# Editing a nanobody against a RelE/ParE family toxin

The surface covered by this nanobody was largely helical, with exposed leucines and alanines among polar and charged side chains, and a short strand alongside. It belonged to a RelE/ParE family toxin from a type II toxin-antitoxin system of Synechococcales. All structures and binding outcomes described here were computed rather than measured.

Target sequence: MTLPEVRFLPEALEELLETQRWYGMCEPALANDFAQTVASAVERIRHSPQSFPLIHGRIRRLVLSRFPYAIYFREQGAEILVIALHGRQDPRRWQRRS

Starting nanobody sequence: QVQLVESGGGLVQAGGSLRLSCAASGFTSPIYYMAWYRQAPGKEREWVAAIWTSDGDIKYADSVKGRFTISRDNAKNTVYLQMNSLKPEDTAVYYCYVIANTVYWGQGTQVTVSA

Folding the sequences together gives this model.
């Protein structure tokens, strides 16, 4: 069984990098937890993408434990596209990326 | 094909030095962030140092400032951690972490600092 490749779209990647920088600068005690939480989330998505709820069209959401962020993704062929990593306040920011 | 391979770990006496390397190969996308983390037995993994490659910004955990230096070789996609004035509390498995098209962890290299 071949697991799908996970790829962050440019906007999602920018959000990941900004958040990682923020924890490294402002909350360094959490920087490790964030990196591990994101990596664990990516592996959960890779292994069981359909276990996460659809929230808009083909987009699914994984809420990060212990952090006020969620990963928004969709399946596309042999890969999984992460379309956003950000807070859960404004869904319009990622809906235009679908 | 993407690989992160840490090397340079070992046993050293307190006050000594080690240089860790993390060689990144097989990447078809740019690497945006390279970092070192460490995990001591029975403890949570902790962030040690990082480079954001776009602007060259470098940050360190307070526990290693002034003793450790992170650097990279752009031509080889390799990040280094020069560890000086080592203490027994620096004993841990050191992991490389990279953000590129997704996130990647290395396998880790053991550093043991004896009193």
């Amino acid at each position: 069984m071949t697991l799908p490749e996970v790829r962050f779209l440019p906007e999602a990647l920018e959000e990941l990098l900004e958040t990682q920088r923020w924890y490294g600068m402002c909350e360094p005690a959490l920087a490790n937890d964030f990196a591990q939480t994101v990596a664990s989330a990516v592996e959960r998505i890779r292994h069981s993408p359909q276990s996460f709820p659809l929230i808009h069209g083909r987009i699914r959401r994984l809420v990060l434990s212990r952090f006020p962020y969620a990963i928004y993704f969709r399946e596309q062929g042999a890969e999984i596209l992460v379309i956003a990593l950000h807070g859960r306040q404004d869904p319009r920011r990622w809906q235009r990326r679908s | 094909q993407v690989q992160l391979v840490e090397s340079g770990g070992g046993l050293v006496q307190a006050g000594g030095s080690l240089r860790l390397s993390c060689a990144a190969s097989g990447f078809t996308s740019p690497i945006y962030y390279m970092a070192w983390y460490r995990q001591a037995p029975g403890k949570e993994r902790e962030w040690v140092a990082a480079i954001w490659t776009s602007d060259g910004d470098i940050k360190y955990a307070d526990s290693v400032k002034g003793r450790f230096t992170i650097s990279r070789d752009n031509a080889k996609n390799t990040v280094y951690l020069q560890m000086n004035s080592l203490k027994p509390e620096d004993t841990a498995v050191y992991y490389c972490y990279v953000i590129a098209n997704t996130v990647y962890w290395g396998q880790g290299t053991q550093v043991t600092v004896s009193a």

Residues are numbered sequentially along each chain, not by an antibody scheme. In the starting model, the binder's CDR1 loop lay over target Leu13, Leu17 and Gln20, CDR2 gathered around target Arg21, and CDR3 reached from the helices to target Phe8 in the strand. Framework residues also met the target. A script chose the edits and applied them to the working design, meaning the best design so far.

## 1. p.Tyr33Phe + p.Ile99Arg

Binder Tyr33 in CDR1 touched target Gln20, while Ile99 in CDR3 rested against target Leu16, Leu17 and Gln20. Modelled in complex with the target, the variant was seemingly a far weaker binder and was dropped. It had no reliable placement. A charged arginine probably suited the leucine patch poorly, though the loss of the tyrosine hydroxyl may also have mattered.

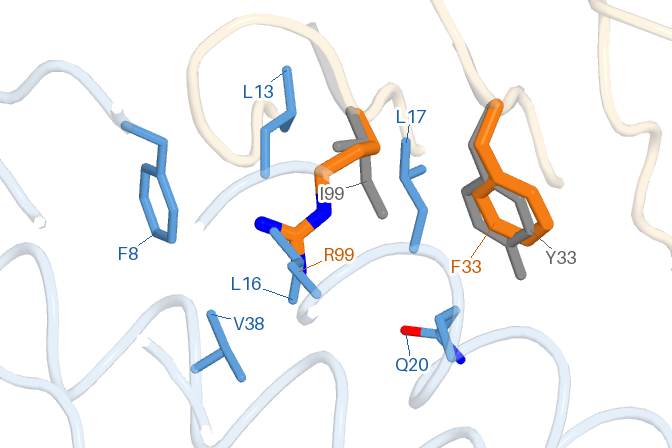
The p.Tyr33Phe + p.Ile99Arg edits overlaid on the earlier complex near target Leu16, Leu17 and Gln20, with old side chains gray, new ones orange and target residues blue. Each close-up shows one of several predicted models, with close polar atoms joined by dashes; the text follows the consensus of the predictions, so the two can differ.

## 2. p.Thr102Val

Binder Thr102 in CDR3 lay against target Phe8. If it became valine, binding was predicted to be much poorer, so the working design stayed unchanged. The model gave no trustworthy contacts to explain this. Valine has nearly the shape of threonine, with a methyl replacing the hydroxyl, so even a small substitution could upset the prediction.

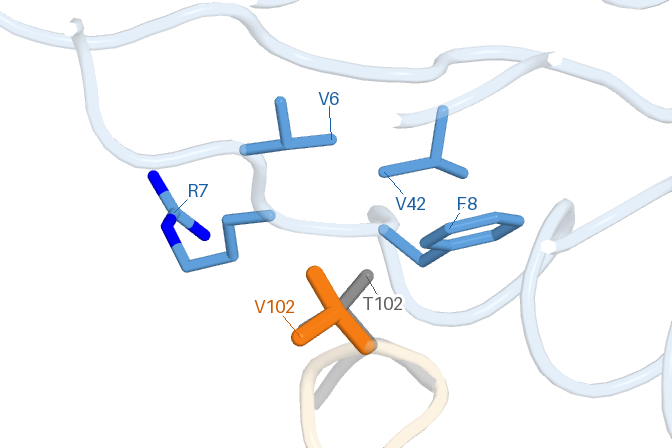
The p.Thr102Val edit overlaid on the earlier complex, with target Val6, Arg7, Phe8 and Val42.

## 3. p.Ser54Asp

Binder Ser54 in CDR2 only grazed target Arg21. Carrying aspartate there, the binder was expected to bind about as well as the working design, and the edit was not kept. Asp54 formed a salt bridge with Arg21. Binder Asp55 and Asp57 already paired with that arginine, so further negative charge probably had little to add.

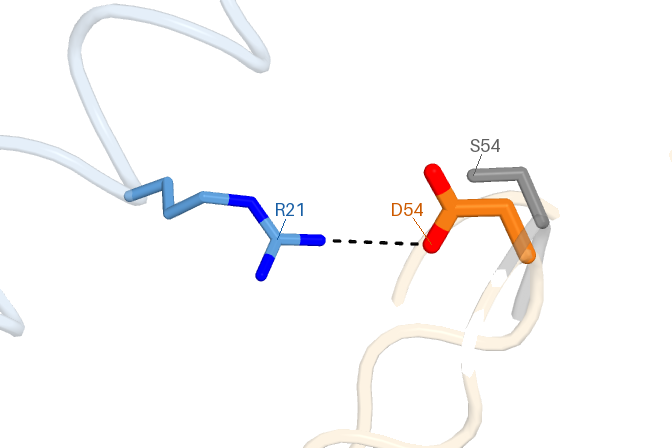
The p.Ser54Asp edit beside target Arg21.

## 4. p.Asp55Ile

Binder Asp55 in CDR2 made a salt bridge with target Arg21. The isoleucine variant lost a great deal of predicted affinity and was discarded. Its position on the target was uncertain. Isoleucine offers neither a charge nor a side-chain hydrogen bond to arginine, making the missing salt bridge a plausible cause.

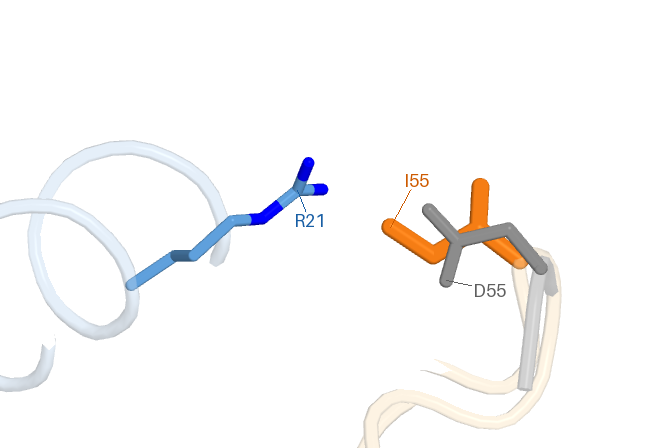
The p.Asp55Ile edit beside target Arg21.

## 5. p.Ala100Leu

Binder Ala100 in CDR3 made only glancing contact with target Leu13. Modelled with the target, the leucine variant appeared to be a much weaker binder, and alanine stayed. No dependable complex emerged, and the old contact explained little. The loop may have lacked room for a larger side chain.

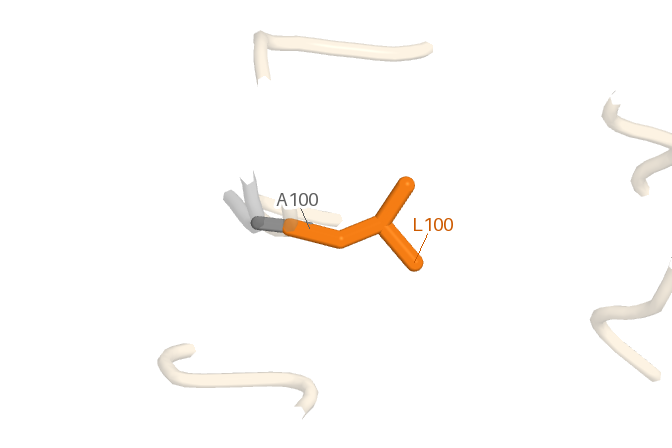
The p.Ala100Leu edit overlaid on the earlier complex, with no target residue close enough to draw.

## 6. p.Asp55Phe + p.Asp57Glu

Binder Asp55 and Asp57 in CDR2 both formed salt bridges with target Arg21. If these edits were made together, binding was predicted to be far poorer, and the pair was rejected. The model could not settle on a placement. Removing the charge at position 55 was again a possible cause, but its effect could not be separated from lengthening the acid at 57.

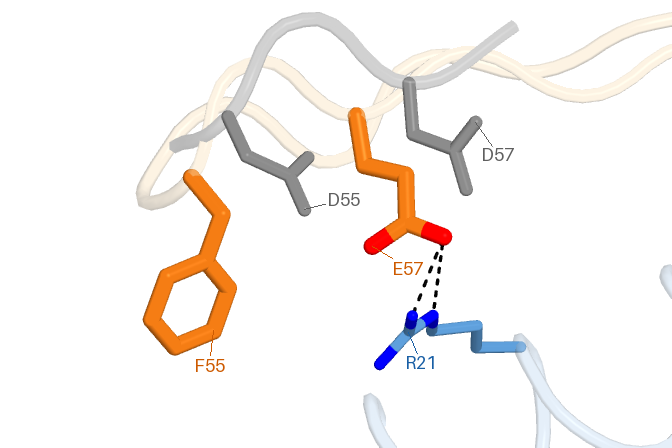
The p.Asp55Phe + p.Asp57Glu edits around target Arg21.

## 7. p.Tyr32Phe + p.Asn101Asp

Binder Tyr32 in CDR1 covered target Leu13 and Leu17, and Asn101 in CDR3 shared a backbone-to-backbone hydrogen bond with target Phe8. Carrying both edits, the binder was expected to bind far worse than the working design, which was retained. The new contacts were unresolved. One edit removed a hydroxyl and the other added a charge, and neither could be singled out.

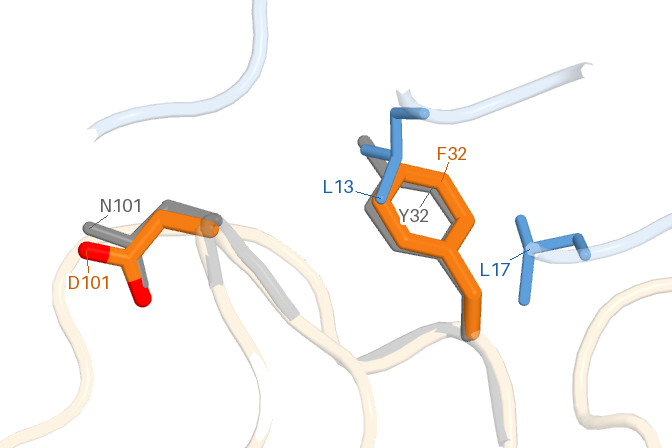
The p.Tyr32Phe + p.Asn101Asp edits overlaid on the earlier complex, with target Leu13 and Leu17.

## 8. p.Trp52Asp + p.Ile99Leu

Binder Trp52 in CDR2 leaned on target Arg21, and Ile99 in CDR3 touched target Leu16, Leu17 and Gln20. The variant lost much of its predicted affinity and was set aside. No convincing bound arrangement was found. Aspartate removed an aromatic face against which arginine could lie, while leucine changed the branching at the hydrophobic patch. Either might have been costly.

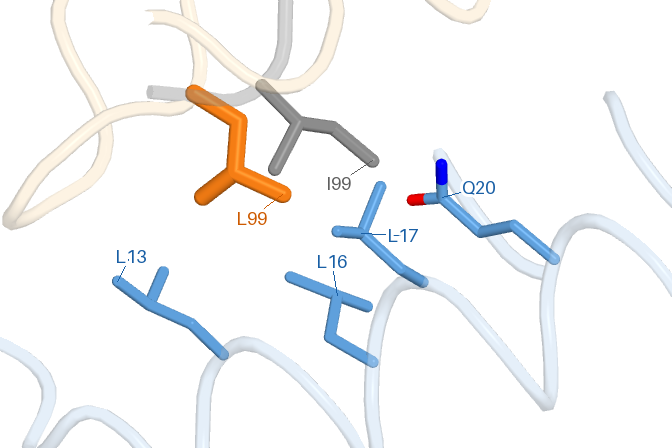
The p.Ile99Leu edit among target Leu13, Leu16, Leu17 and Gln20.

## 9. p.Tyr33Arg + p.Asp55Glu

Binder Tyr33 in CDR1 contacted target Gln20, and Asp55 in CDR2 paired with target Arg21. In the modelled complex, the variant was seemingly a far weaker binder and went no further. Its placement was unreliable. Since glutamate preserved the negative charge, suspicion fell more on exchanging the ring at position 33 for arginine, although that edit was not tested alone.

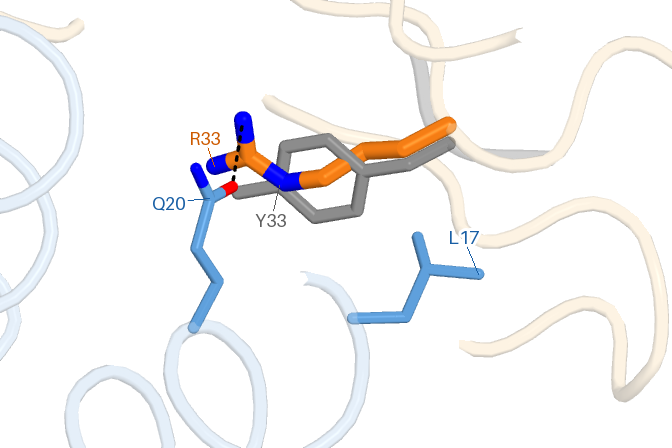
The p.Tyr33Arg edit near target Leu17 and Gln20.

## 10. p.Tyr32Arg + p.Asp55Glu + p.Asn101Asp

These edits spanned all three loops. Binder Tyr32 lay over target Leu13 and Leu17, Asp55 paired with target Arg21, and Asn101 bonded to the backbone of target Phe8. If all three were made, binding was predicted to be better, and this variant became the working design.

Binder Arg32 formed a salt bridge with target Glu14 while still touching Leu17. Glu55 lay along target Arg21 and kept the salt bridge, and Asp101 preserved the backbone bond. Arginine plausibly suited its site because it combines a hydrocarbon stem with a charged tip, though no edit could take sole credit. Both p.Asp55Glu and p.Asn101Asp had appeared in rejected variants, so a poor combination had not ruled out its members.

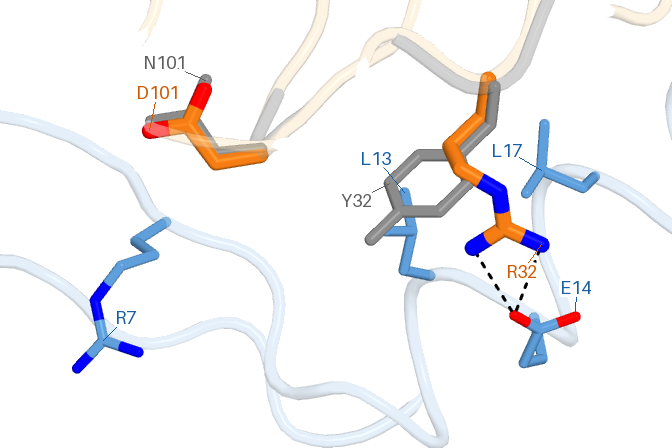
The p.Tyr32Arg + p.Asn101Asp edits with target Arg7, Leu13, Glu14 and Leu17.

## 11. p.Tyr33Ser + p.Tyr97His + p.Thr102Tyr

Binder Tyr33 in CDR1 touched target Gln20, while Tyr97 and Thr102 in CDR3 met target Ala35 and Phe8, respectively. Carrying these edits, the binder was expected to bind much worse than the working design, and none was adopted. The model yielded no firm interface. Shrinking the tyrosines may have left gaps, or the new ring may have crowded the target strand.

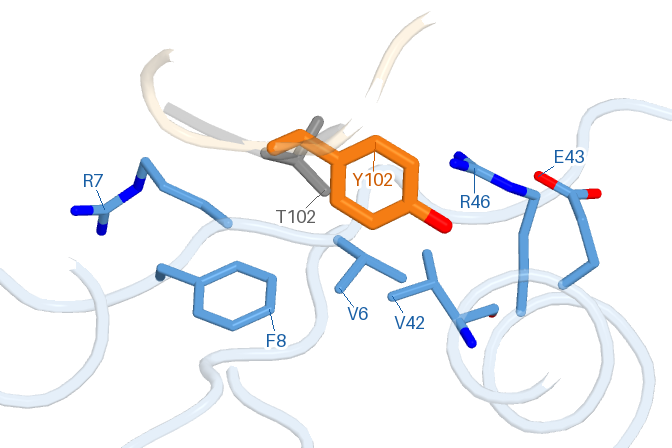
The p.Thr102Tyr edit overlaid on the earlier complex, near target Val6, Arg7, Phe8, Val42 and Arg46.

## 12. p.Thr102Val + p.Val103Leu

In the working design's CDR3, Thr102 contacted target Phe8 and Val103 contacted target Ala39. The variant gained predicted affinity, and both edits were carried forward.

Binder Val102 now lay against target Glu5 and Arg7, while Leu103 took over the contact with Phe8. Nearby, binder Asp101 gained contact and a salt bridge with target Arg7, and binder Tyr104 hydrogen-bonded to target Glu5. Binder Tyr37 and Tyr97 both lost touch with target Ala35. The loop seemed to have resettled along the strand. Because p.Thr102Val alone had fared badly in the starting design, its effect probably depended on Leu103, the previously retained edits, or both.

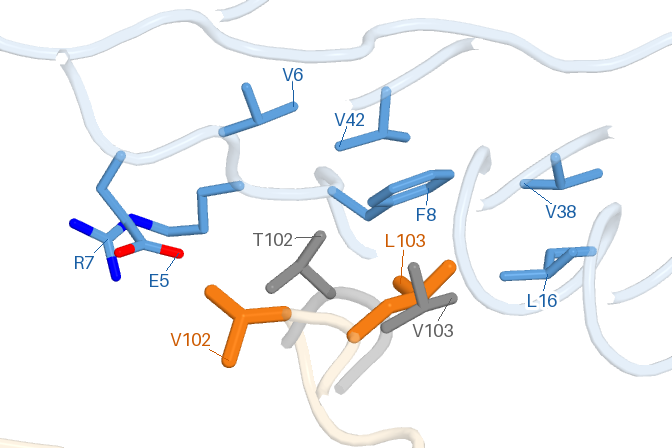
The p.Thr102Val + p.Val103Leu edits with target Glu5, Arg7, Phe8, Val38 and Val42.

## 13. p.Arg32Met + p.Tyr33Arg + p.Trp52Phe

In CDR1, binder Arg32 paired with target Glu14 and touched Leu17, and Tyr33 met target Gln20. Binder Trp52 in CDR2 rested on target Arg21. Modelled with the target, the variant looked a far weaker binder and was dropped. It could not be placed with confidence. Methionine could not maintain the salt bridge, and position 33 again lost its ring. Both were plausible costs, while the effect of the smaller ring at 52 remained unknown.

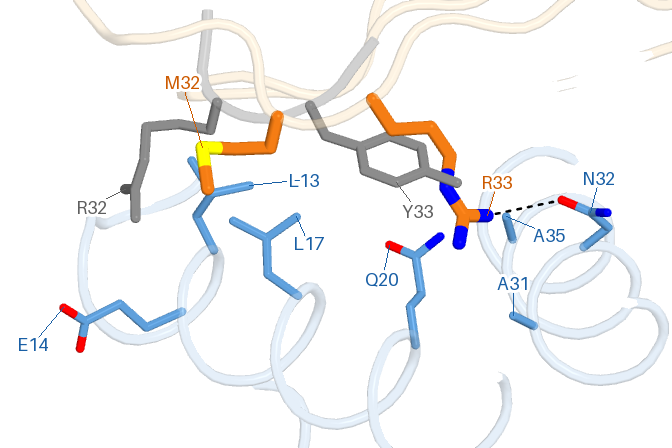
The p.Arg32Met + p.Tyr33Arg edits near target Leu13, Glu14, Leu17 and Gln20.

## 14. p.Val102Ile + p.Leu103Met + p.Tyr104Phe

Along CDR3, binder Val102 touched target Glu5 and Arg7, Leu103 touched target Phe8, and Tyr104 hydrogen-bonded to target Glu5. If these edits were made, binding was predicted to be comparable, so the working design stood.

Binder Ile102 kept the same partners, and Met103 reached target Leu16, Val38 and Val42 as well as Phe8. Binder Phe104, lacking the hydroxyl, had no lasting contact with the target. Broader hydrophobic contact may have offset the lost hydrogen bond, or neither may have mattered much.

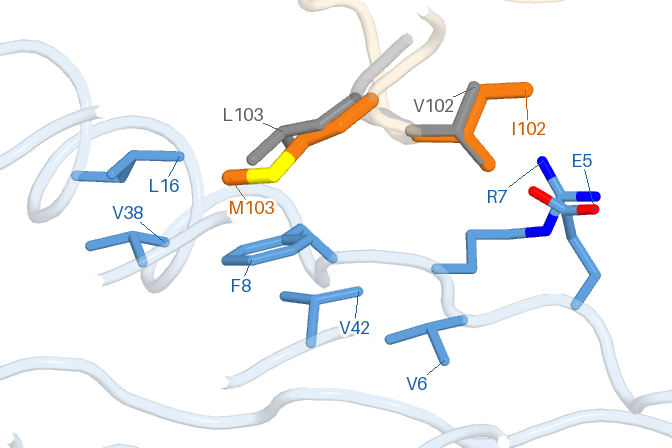
The p.Val102Ile + p.Leu103Met edits with target Glu5, Arg7, Phe8, Leu16, Val38 and Val42.

## 15. p.Glu55Tyr + p.Val102Tyr + p.Leu103Tyr

Binder Glu55 in CDR2 paired with target Arg21. In CDR3, Val102 met target Glu5 and Arg7, and Leu103 met target Phe8. The variant suffered a large loss of predicted affinity and was not kept.

Binder Tyr55 still touched Arg21, but without a salt bridge. Tyr102 lay against target Val6 and Phe8, and Tyr103 against target Phe8 and Ala39. Binder Lys59 gained contact with target Met25, but binder Tyr33 parted from target Gln20, and binder Asp101 lost its contact and salt bridge with target Arg7. The bulky rings probably shifted the interface without repaying the lost charge pairing.

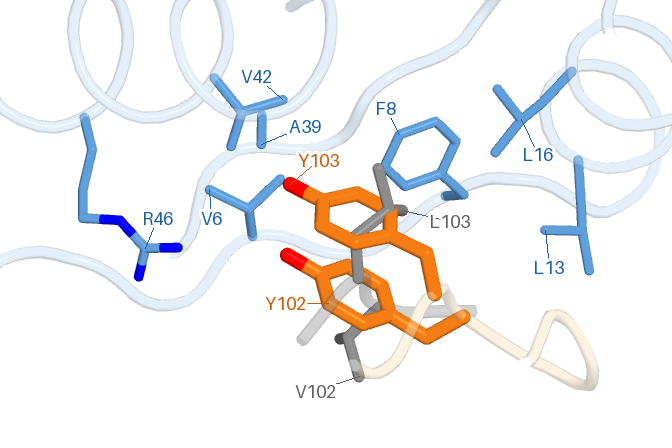
The p.Val102Tyr + p.Leu103Tyr edits near target Val6, Phe8, Ala39 and Val42.

## 16. p.Arg32Ile + p.Tyr33Phe + p.Ile99Thr

Binder Arg32 in CDR1 engaged target Glu14 and Leu17, its neighbour Tyr33 touched target Gln20, and Ile99 in CDR3 sat on target Leu16 and Leu17. Carrying these edits, the binder was expected to bind far worse than the working design, and they were rejected. No credible placement emerged. Losing the charge opposite Glu14, removing the tyrosine hydroxyl and putting a smaller, polar residue against the leucines could each have contributed.

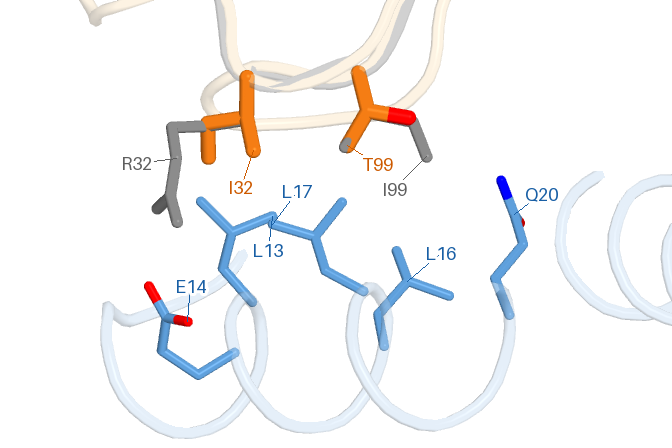
The p.Arg32Ile + p.Ile99Thr edits overlaid on the earlier complex, with target Glu14, Leu16, Leu17 and Gln20.

## 17. p.Trp52Tyr

Binder Trp52 in CDR2 lay against target Arg21. The tyrosine variant gained predicted affinity and became the working design. Tyr52 kept the contact with Arg21 and added a hydrogen bond to target Gln20. As the only edit, it could be credited with the gain, probably because it preserved an aromatic face while bringing a hydroxyl within reach of the glutamine.

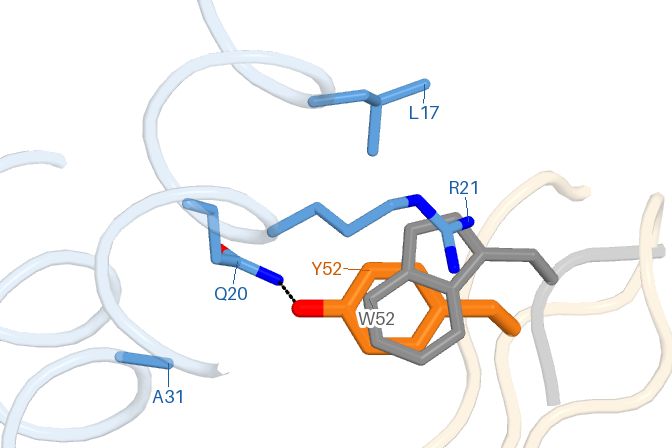
The p.Trp52Tyr edit with target Leu17, Gln20, Arg21 and Ala31.

## The resulting design and the target's preferences

Variant 17 was the best overall and was predicted to bind far better than the starting nanobody, with a confidently modelled interface. It carried p.Tyr32Arg + p.Trp52Tyr + p.Asp55Glu + p.Asn101Asp + p.Thr102Val + p.Val103Leu.

Final sequence: QVQLVESGGGLVQAGGSLRLSCAASGFTSPIRYMAWYRQAPGKEREWVAAIYTSEGDIKYADSVKGRFTISRDNAKNTVYLQMNSLKPEDTAVYYCYVIADVLYWGQGTQVTVSA

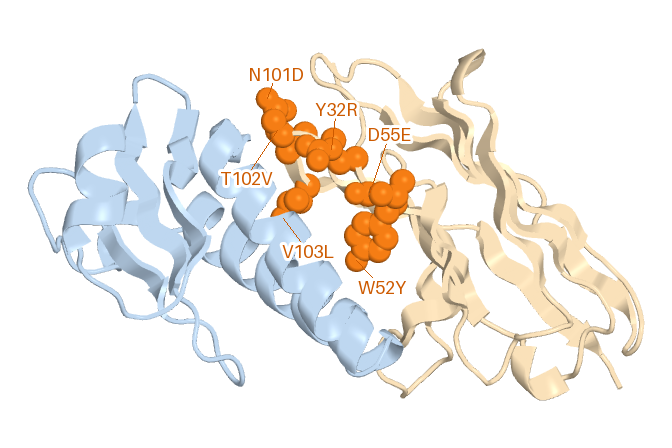
The whole final complex, with the target pale blue, the binder pale orange and the side chains that differ from the start as orange spheres.

The predictions favored aliphatic side chains in CDR3: binder Ile99 on target Leu16 and Leu17, Leu103 on target Phe8 and Val42, and, in that setting, Val102 along the target strand. Around them, they favored complementary charges, with arginine at binder position 32 facing target Glu14, an acid at 55 facing target Arg21, and aspartate at 101 facing target Arg7 while its backbone bonded to Phe8. Tyrosines at binder positions 33 and 52 covered target Gln20 and Arg21, and binder Tyr37, Trp47 and Tyr97 completed the interface across target Pro28, Asn32, Gln36 and Ala39.

The predictions disfavored uncharged replacements at binder position 55, leucine at 100, and combinations placing tyrosine at 102 or 103. Every variant that replaced binder Tyr33 or Ile99 also fared much worse, although neither was edited alone. An extra acid facing the already paired target Arg21 brought no predicted benefit.